Q: What surface does this antibody Fv cover on its target, a DUF433 domain-containing protein? These are the sequences.

Target: MTFPRITIDPEVMGGAPCVRQSRVPVATLLAMMAEGMSVTDILTDLPFLDEEDLAEVLNFAADAVRDRAAR

Starting design: VH: QVQLVQSGAEVKKPGSSVKVSCKASGGSTSRQIFSWVRQAPGQGLEWMGGIIAIYGTTNYAQKFQGRVTITADESTSTAYMELSSLRSEDTAVYYCARVPRYLLFLPDLKYIYLTIWGQGTTVTVSS VL: QSALTQPASVSASPGQSITISCTGTSSDVGRDDYVSWYQQHPGKAPKLLIFDVSQRSSGVSHRFSGSKSGNTASLTISGLQAEDEADYYCASTTDDDKLVFGTGTKVTVL

This is the structural model for those sequences.
Amino acid sequence: MTFPRITIDPEVMGGAPCVRQSRVPVATLLAMMAEGMSVTDILTDLPFLDEEDLAEVLNFAADAVRDRAAR
Amino acid sequence: QVQLVQSGAEVKKPGSSVKVSCKASGGSTSRQIFSWVRQAPGQGLEWMGGIIAIYGTTNYAQKFQGRVTITADESTSTAYMELSSLRSEDTAVYYCARVPRYLLFLPDLKYIYLTIWGQGTTVTVSS
Amino acid sequence: QSALTQPASVSASPGQSITISCTGTSSDVGRDDYVSWYQQHPGKAPKLLIFDVSQRSSGVSHRFSGSKSGNTASLTISGLQAEDEADYYCASTTDDDKLVFGTGTKVTVL
Repeated sequence: MTFPRITIDPEVMGGAPCVRQSRVPVATLLAMMAEGMSVTDILTDLPFLDEEDLAEVLNFAADAVRDRAAR
Repeated sequence: QVQLVQSGAEVKKPGSSVKVSCKASGGSTSRQIFSWVRQAPGQGLEWMGGIIAIYGTTNYAQKFQGRVTITADESTSTAYMELSSLRSEDTAVYYCARVPRYLLFLPDLKYIYLTIWGQGTTVTVSS
Repeated sequence: QSALTQPASVSASPGQSITISCTGTSSDVGRDDYVSWYQQHPGKAPKLLIFDVSQRSSGVSHRFSGSKSGNTASLTISGLQAEDEADYYCASTTDDDKLVFGTGTKVTVL
């Protein structure tokens, strides 16, 4: 429902959802997880993020999938 | 936390080659992307090239093309930079540095920045 | 690939603010937000301060800020402190996927 750590800005990455005020798309983080990268792996590359950011990315994706199925 | 540890200082004669190693350790070390940067005494930073370790894909600065060879061993999370036909102008501190892996998952792979740096390796070329 | 142009040196007193310019071309600094800044103390390896023009790396003081206009990026250090005395380098990625550094700026705290 509300995702304060996720920004959607038409001027950034073509309007793709990004985490915080960065240029890192939610989809990029999900792709890293899908390739088997752990929370530790991801935070090593993106140390300005924390575990709550990644949890919100997963919740955002779950919400998006749920909304899609409801249509 | 990931650290980059480089091999020790080297003294070389003109015309020889040097091979510097850079090992990633601590935390996540798979799929490393390494860059090599050098700095001559009293001079600025100079990007030499980089490698995506798991694929072996290299990218070299034009100035070093033909003299530099960058390789990696994914099993040991170690990158190597070899510079051949050494001249006195190659006397410098050679750094390895890490490029964030998330860049591989962007639609545009045309962005490089260096998050973690090794301690540097001094290479002195003298007769 | 010419180095990005920076002033050779900048100095100011503690508590003052300074700005370091980094001028490139439309093929590097003038492209998208592909500018980073590095701090180097004497005898030490460089350290990432800023990426994506204005994003502070982890643990970097809010006294450091970055911006860009056209082909020129800027690093501003507010509230200058003695430990800010160092060399500063900008860097950008070119349209042929090479990293290029600026010429470097020595900051002296008076």

A: It covers helices and neighbouring loops, with nonpolar Val24, Met32, Leu46, Pro47 and Phe48, acidic Glu35, Asp41 and Asp45, and basic Arg23. All structures and binding effects here are computed, not measured. Binder residues are marked HC (heavy chain) or LC (light chain), and unmarked ones are the target's. Numbering is sequential along each chain.

Q: What happens with asparagine in place of HC Phe105 and arginine in place of LC Asp33?

A: The mutant is predicted to bind worse. Originally, the phenylalanine lies against Thr28, Ala31, Met32, Glu35 and Met37, and the aspartate pairs with Arg23. No reliable pose emerges, but lost nonpolar contact and charge repulsion are plausible costs.

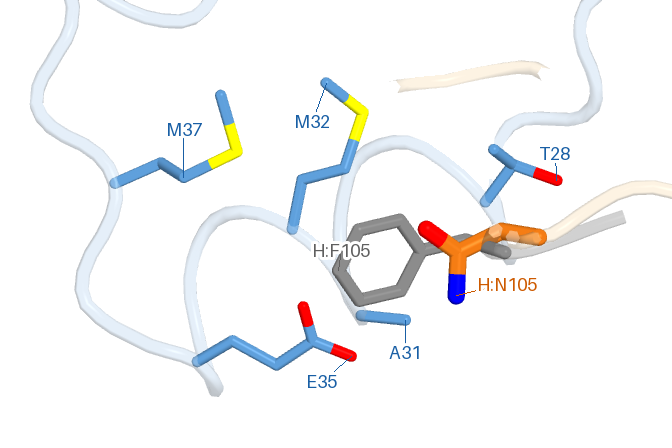
Asparagine in place of HC Phe105 near Thr28 and Met32, with the old side chain gray, the new orange and target residues blue. Throughout, dashed lines are the polar contacts of just the one model drawn; the text counts only contacts that most of the models share.

Q: And glycine in place of HC Arg98, with glutamine in place of LC Asp52?

A: That is expected to hurt greatly. The arginine forms a salt bridge with Asp45, and the aspartate touches Arg23. The new arrangement is uncertain, though both substitutions remove a charge complementary to the target.

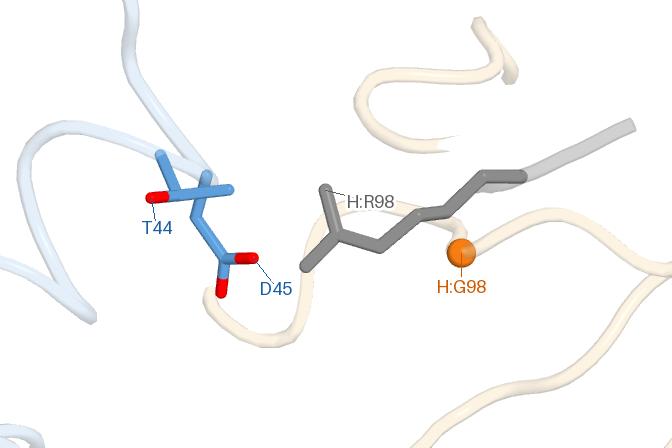
Glycine in place of HC Arg98, near Thr44 and Asp45.

Q: What about tyrosine in place of both HC Ser28 and HC Arg98, plus isoleucine in place of HC Phe105?

A: It comes out far behind in the prediction. It replaces the serine hydrogen-bonded to Asp41, the arginine paired with Asp45 and the ring over Met32. With three changes and no dependable structure, their shares are unclear.

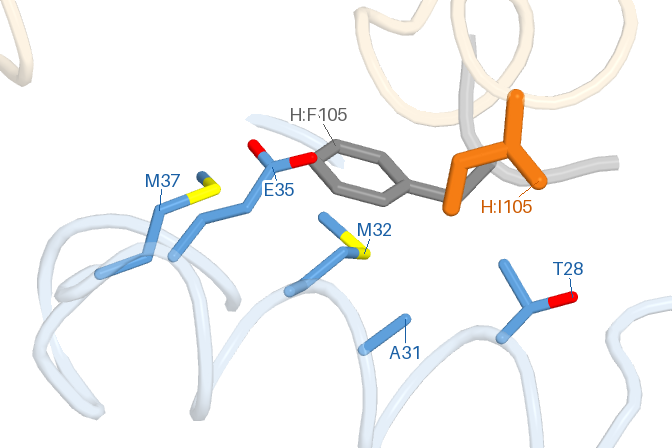
Isoleucine in place of HC Phe105, near Ala31 and Met32.

Q: How about tryptophan in place of LC Phe51 and glutamate in place of LC Asp52?

A: This pair is expected to help, and the mutant becomes the working design. Tryptophan keeps the contact with Phe48. Glutamate stays against Arg23 and adds a hydrogen bond to its backbone, perhaps through its longer reach.

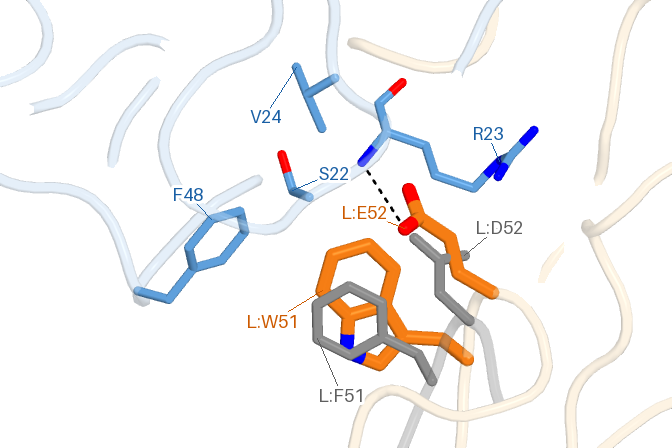
Tryptophan in place of LC Phe51 and glutamate in place of LC Asp52, near Phe48 and Arg23.

Q: From there, tryptophan in place of HC Ser28 and leucine in place of LC Gln55?

A: Together they are predicted to diminish binding. Tryptophan meets Glu35, Met37 and Asp41, while leucine trades a hydrogen bond to the Gln21 backbone for contact with Ser22 and Phe48. The cost may lie elsewhere: HC Arg101 loses its hold on Met37 and Asp41, and HC Phe105 its backbone bond to Thr28.

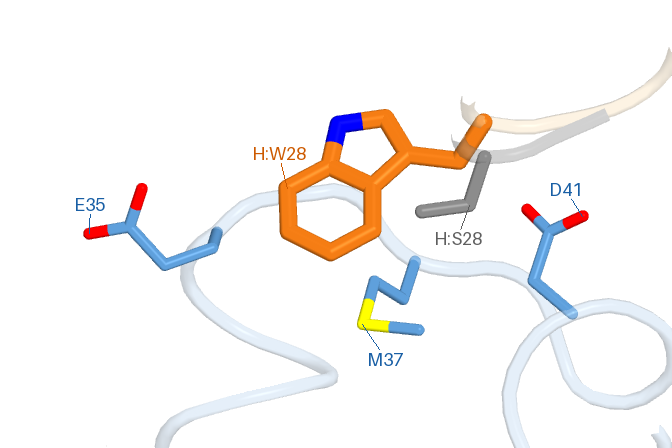
Tryptophan in place of HC Ser28, near Glu35, Met37 and Asp41, with the old binder overlaid on the new pose.

Q: What of methionine in place of HC Tyr102 and tyrosine in place of HC Phe105?

A: This is expected to be a much weaker binder. Methionine keeps Val24, Met32 and Leu46 but loses Thr28 and the backbone hydrogen bond to Asp45. The new tyrosine reaches only Met32 and Glu35, so both positions cover less.

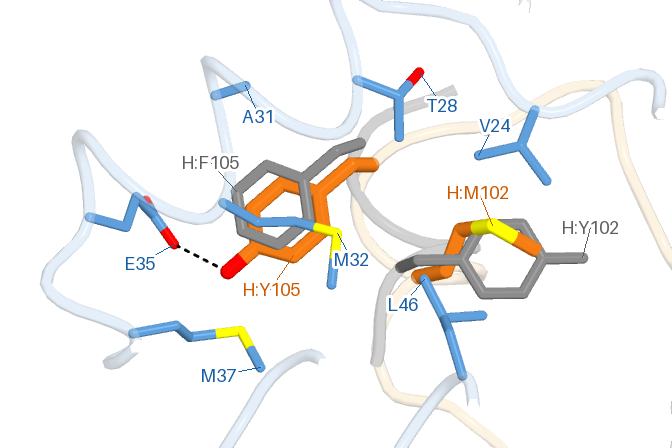
Methionine in place of HC Tyr102 and tyrosine in place of HC Phe105, near Val24, Thr28 and Met32.

Q: And alanine in place of HC Tyr102, with glycine in place of LC Glu52?

A: Predicted binding is far worse. The complex cannot be modelled confidently, but alanine is presumably too small to span Val24, Thr28, Met32 and Leu46, and glycine has no side chain to offer Arg23.

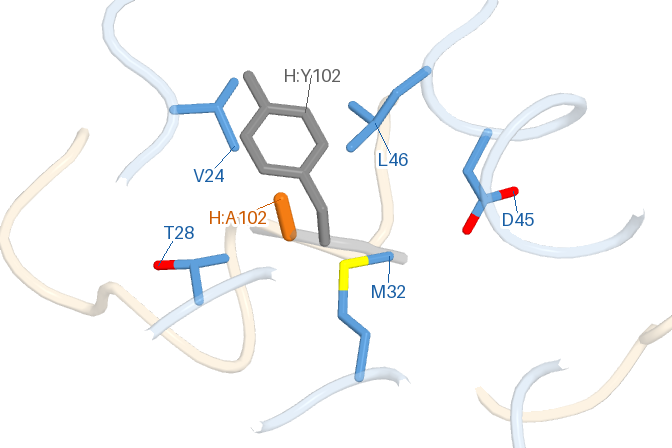
Alanine in place of HC Tyr102, near Val24, Met32 and Leu46.

Q: What about leucine in place of HC Tyr102 and isoleucine in place of LC Glu52?

A: The prediction puts it behind the working design. Leucine retains only Val24 and Leu46, and isoleucine touches Ser22 instead of bonding to Arg23. Nonpolar character alone seems insufficient for this pair of positions.

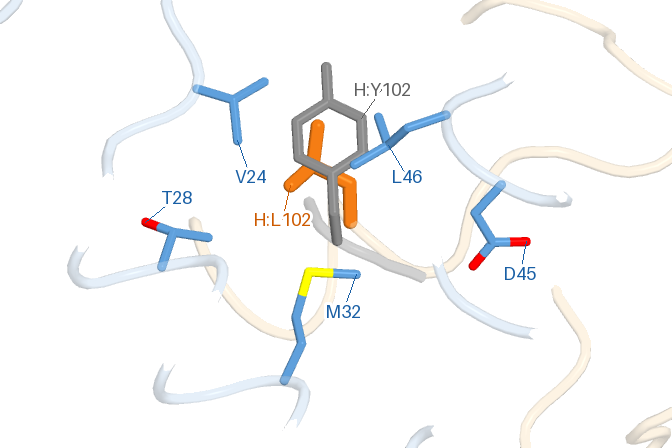
Leucine in place of HC Tyr102, near Val24 and Leu46.

Q: Suppose there is glycine in place of HC Arg31, tyrosine in place of HC Phe105 and isoleucine in place of LC Ser57?

A: The combination is expected to hurt badly. Tyrosine hydrogen-bonds to Glu35 and isoleucine gains Pro47, but glycine gives up the salt bridge to Glu35. A neutral hydroxyl may be a poor substitute for that charge.

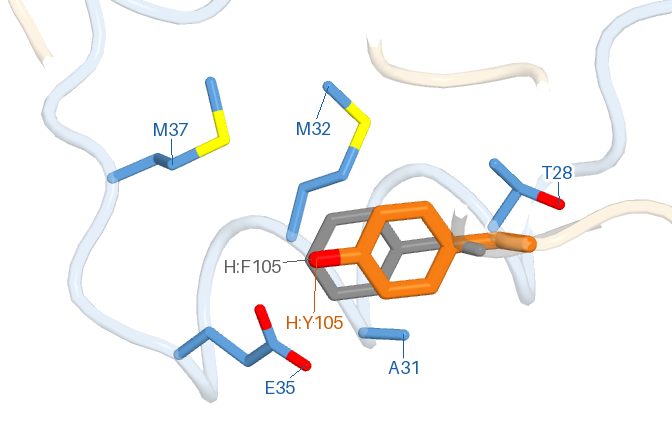
Tyrosine in place of HC Phe105, near Met32 and Glu35.

Q: And glycine in place of HC Arg31 and tyrosine in place of HC Phe105, now with aspartate in place of LC Glu52?

A: This too is predicted to bind far worse. Aspartate exchanges the bond to Arg23's backbone for a salt bridge, and tyrosine again bonds to Glu35. However, the bridges from HC Arg31 to Glu35 and from HC Arg101 to Asp45 disappear, which may outweigh those gains.

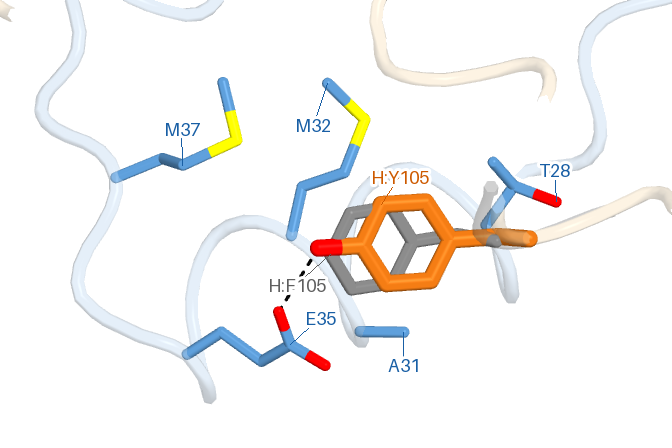
Tyrosine in place of HC Phe105, near Ala31, Met32 and Glu35.

Q: How do leucine in place of LC Gln55 and isoleucine in place of LC Ser57 fare?

A: They are predicted to boost binding, and both join the working design. Leucine again trades the Gln21 bond for Ser22 and Phe48, and isoleucine rests on Pro47, where serine has no lasting contact. Covering the nonpolar proline and phenylalanine rings probably pays. HC Val2 and HC Ile116 also gain Thr44.

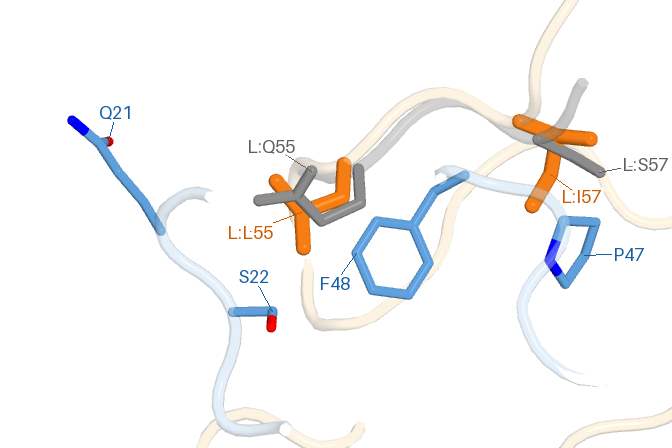
Leucine in place of LC Gln55 and isoleucine in place of LC Ser57, near Ser22, Pro47 and Phe48, with the old binder overlaid on the new pose.

Q: What about serine in place of HC Arg98 and asparagine in place of HC Pro100?

A: A much weaker binder is expected. Both original residues meet Asp45, arginine by charge and proline by close contact. The pose is unresolved, but losing the salt bridge and loosening the loop could each contribute.

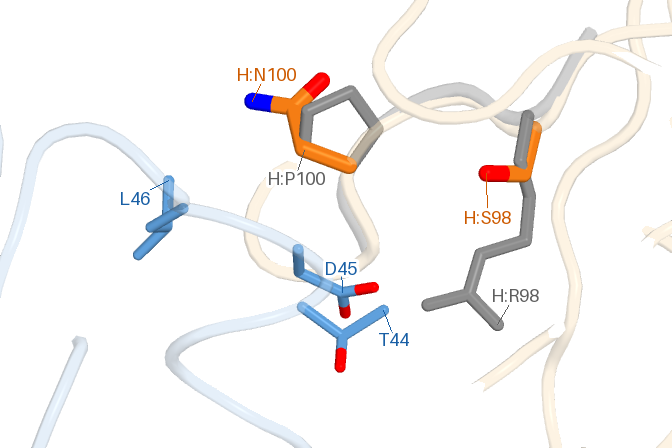
Serine in place of HC Arg98 and asparagine in place of HC Pro100, near Asp45.

Q: And leucine in place of LC Tyr34, glycine in place of LC Arg56 and leucine in place of LC Ile57?

A: That falls far behind in the prediction. LC Leu34 only grazes Arg23, which the tyrosine lies against, and LC Asp33 loses its salt bridge there. LC Leu57 keeps Pro47, and LC position 56 hardly reaches Phe48 either way. A looser hold on Arg23 may explain part of the drop.

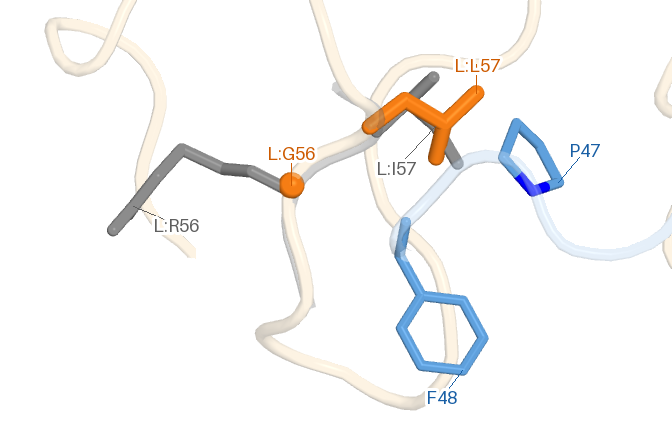
Glycine in place of LC Arg56 and leucine in place of LC Ile57, near Pro47 and Phe48.

Q: What of tyrosine in place of HC Gly27, lysine in place of LC Tyr34 and tyrosine in place of LC Leu55?

A: These are predicted to diminish binding sharply, leaving no trustworthy pose. Lysine might repel Arg23, and the tyrosines might crowd places where glycine skims Asp41 and leucine fits against Ser22 and Phe48.

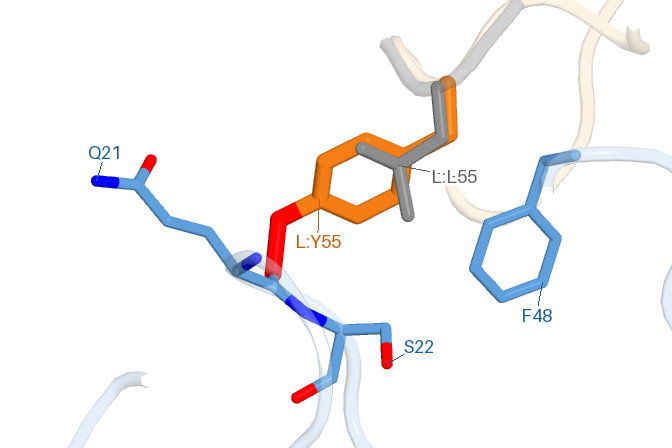
Tyrosine in place of LC Leu55, near Ser22 and Phe48.

Q: How about leucine in place of HC Gln32, tyrosine in place of HC Phe105 and tyrosine in place of LC Arg31?

A: The mutant comes out ahead in the prediction, and all three are kept. HC Tyr105 adds Thr28 to the phenylalanine's current contacts with Ala31, Met32 and Glu35. The other two positions have no stable target contact before or after, so the source of the gain is unclear.

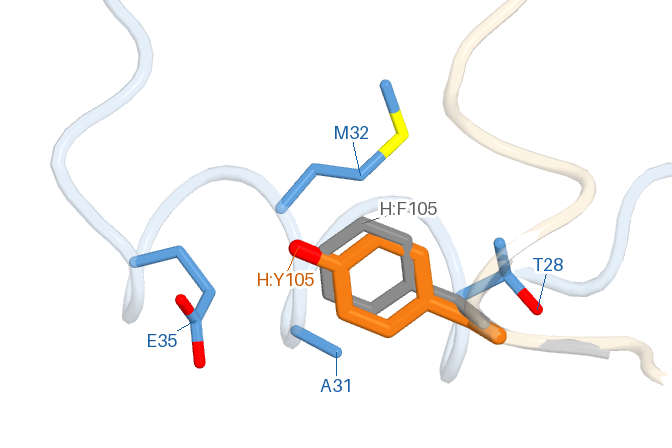
Tyrosine in place of HC Phe105, near Thr28, Ala31, Met32 and Glu35.

Q: And tryptophan in place of HC Ser28, with glutamine in place of LC Tyr34?

A: This is expected to be a stronger binder, and both carry forward. Tryptophan keeps serine's Asp41 contacts and spreads over Glu35, Gly36 and Met37, while LC position 34 stays marginal to Arg23. HC Arg98 and HC Arg101 lose their salt bridges to Asp45, and the latter pairs with Glu35. Since the same tryptophan appears in an earlier losing mutant, its value may depend on context.

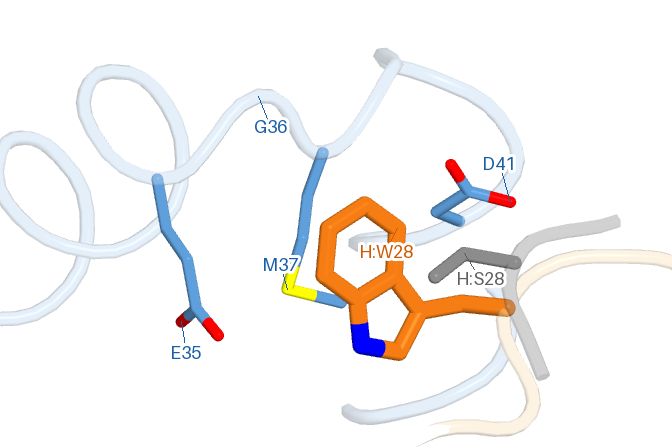
Tryptophan in place of HC Ser28, near Glu35, Gly36, Met37 and Asp41.

Q: Which design is best overall?

A: That working design, which is predicted to bind far better than the start: VH: QVQLVQSGAEVKKPGSSVKVSCKASGGWTSRLIFSWVRQAPGQGLEWMGGIIAIYGTTNYAQKFQGRVTITADESTSTAYMELSSLRSEDTAVYYCARVPRYLLYLPDLKYIYLTIWGQGTTVTVSS VL: QSALTQPASVSASPGQSITISCTGTSSDVGYDDQVSWYQQHPGKAPKLLIWEVSLRISGVSHRFSGSKSGNTASLTISGLQAEDEADYYCASTTDDDKLVFGTGTKVTVL

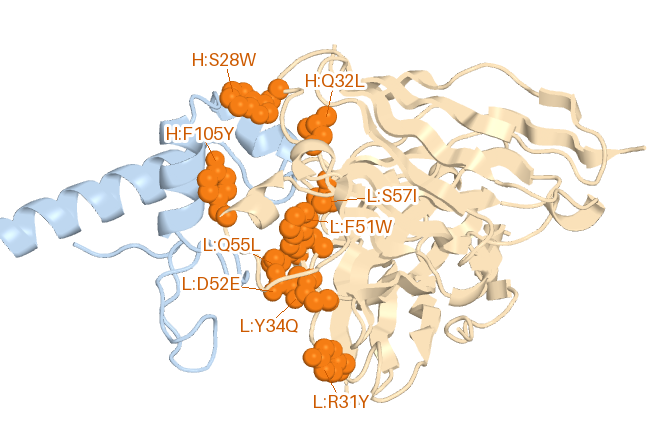
The whole final complex, with the target pale blue, the binder pale orange and side chains that differ from the start as orange spheres.

Q: So what does this target want from a binder?

A: The predictions favor aromatic rings at HC 102 and HC 105 over Thr28 and Met32, with arginines at HC 31 and HC 101 facing Glu35 and room for tryptophan at HC 28. They favor acidic LC Asp32, LC Asp33 and LC Glu52 around Arg23, and nonpolar LC Trp51, LC Leu55 and LC Ile57 over the Pro47 and Phe48 patch.

They disfavor mutants that remove either central ring, strip the charge from HC Arg31 or HC Arg98, or put positive charge beside Arg23. Every substitution arrives with others, so these preferences are inferred from combinations.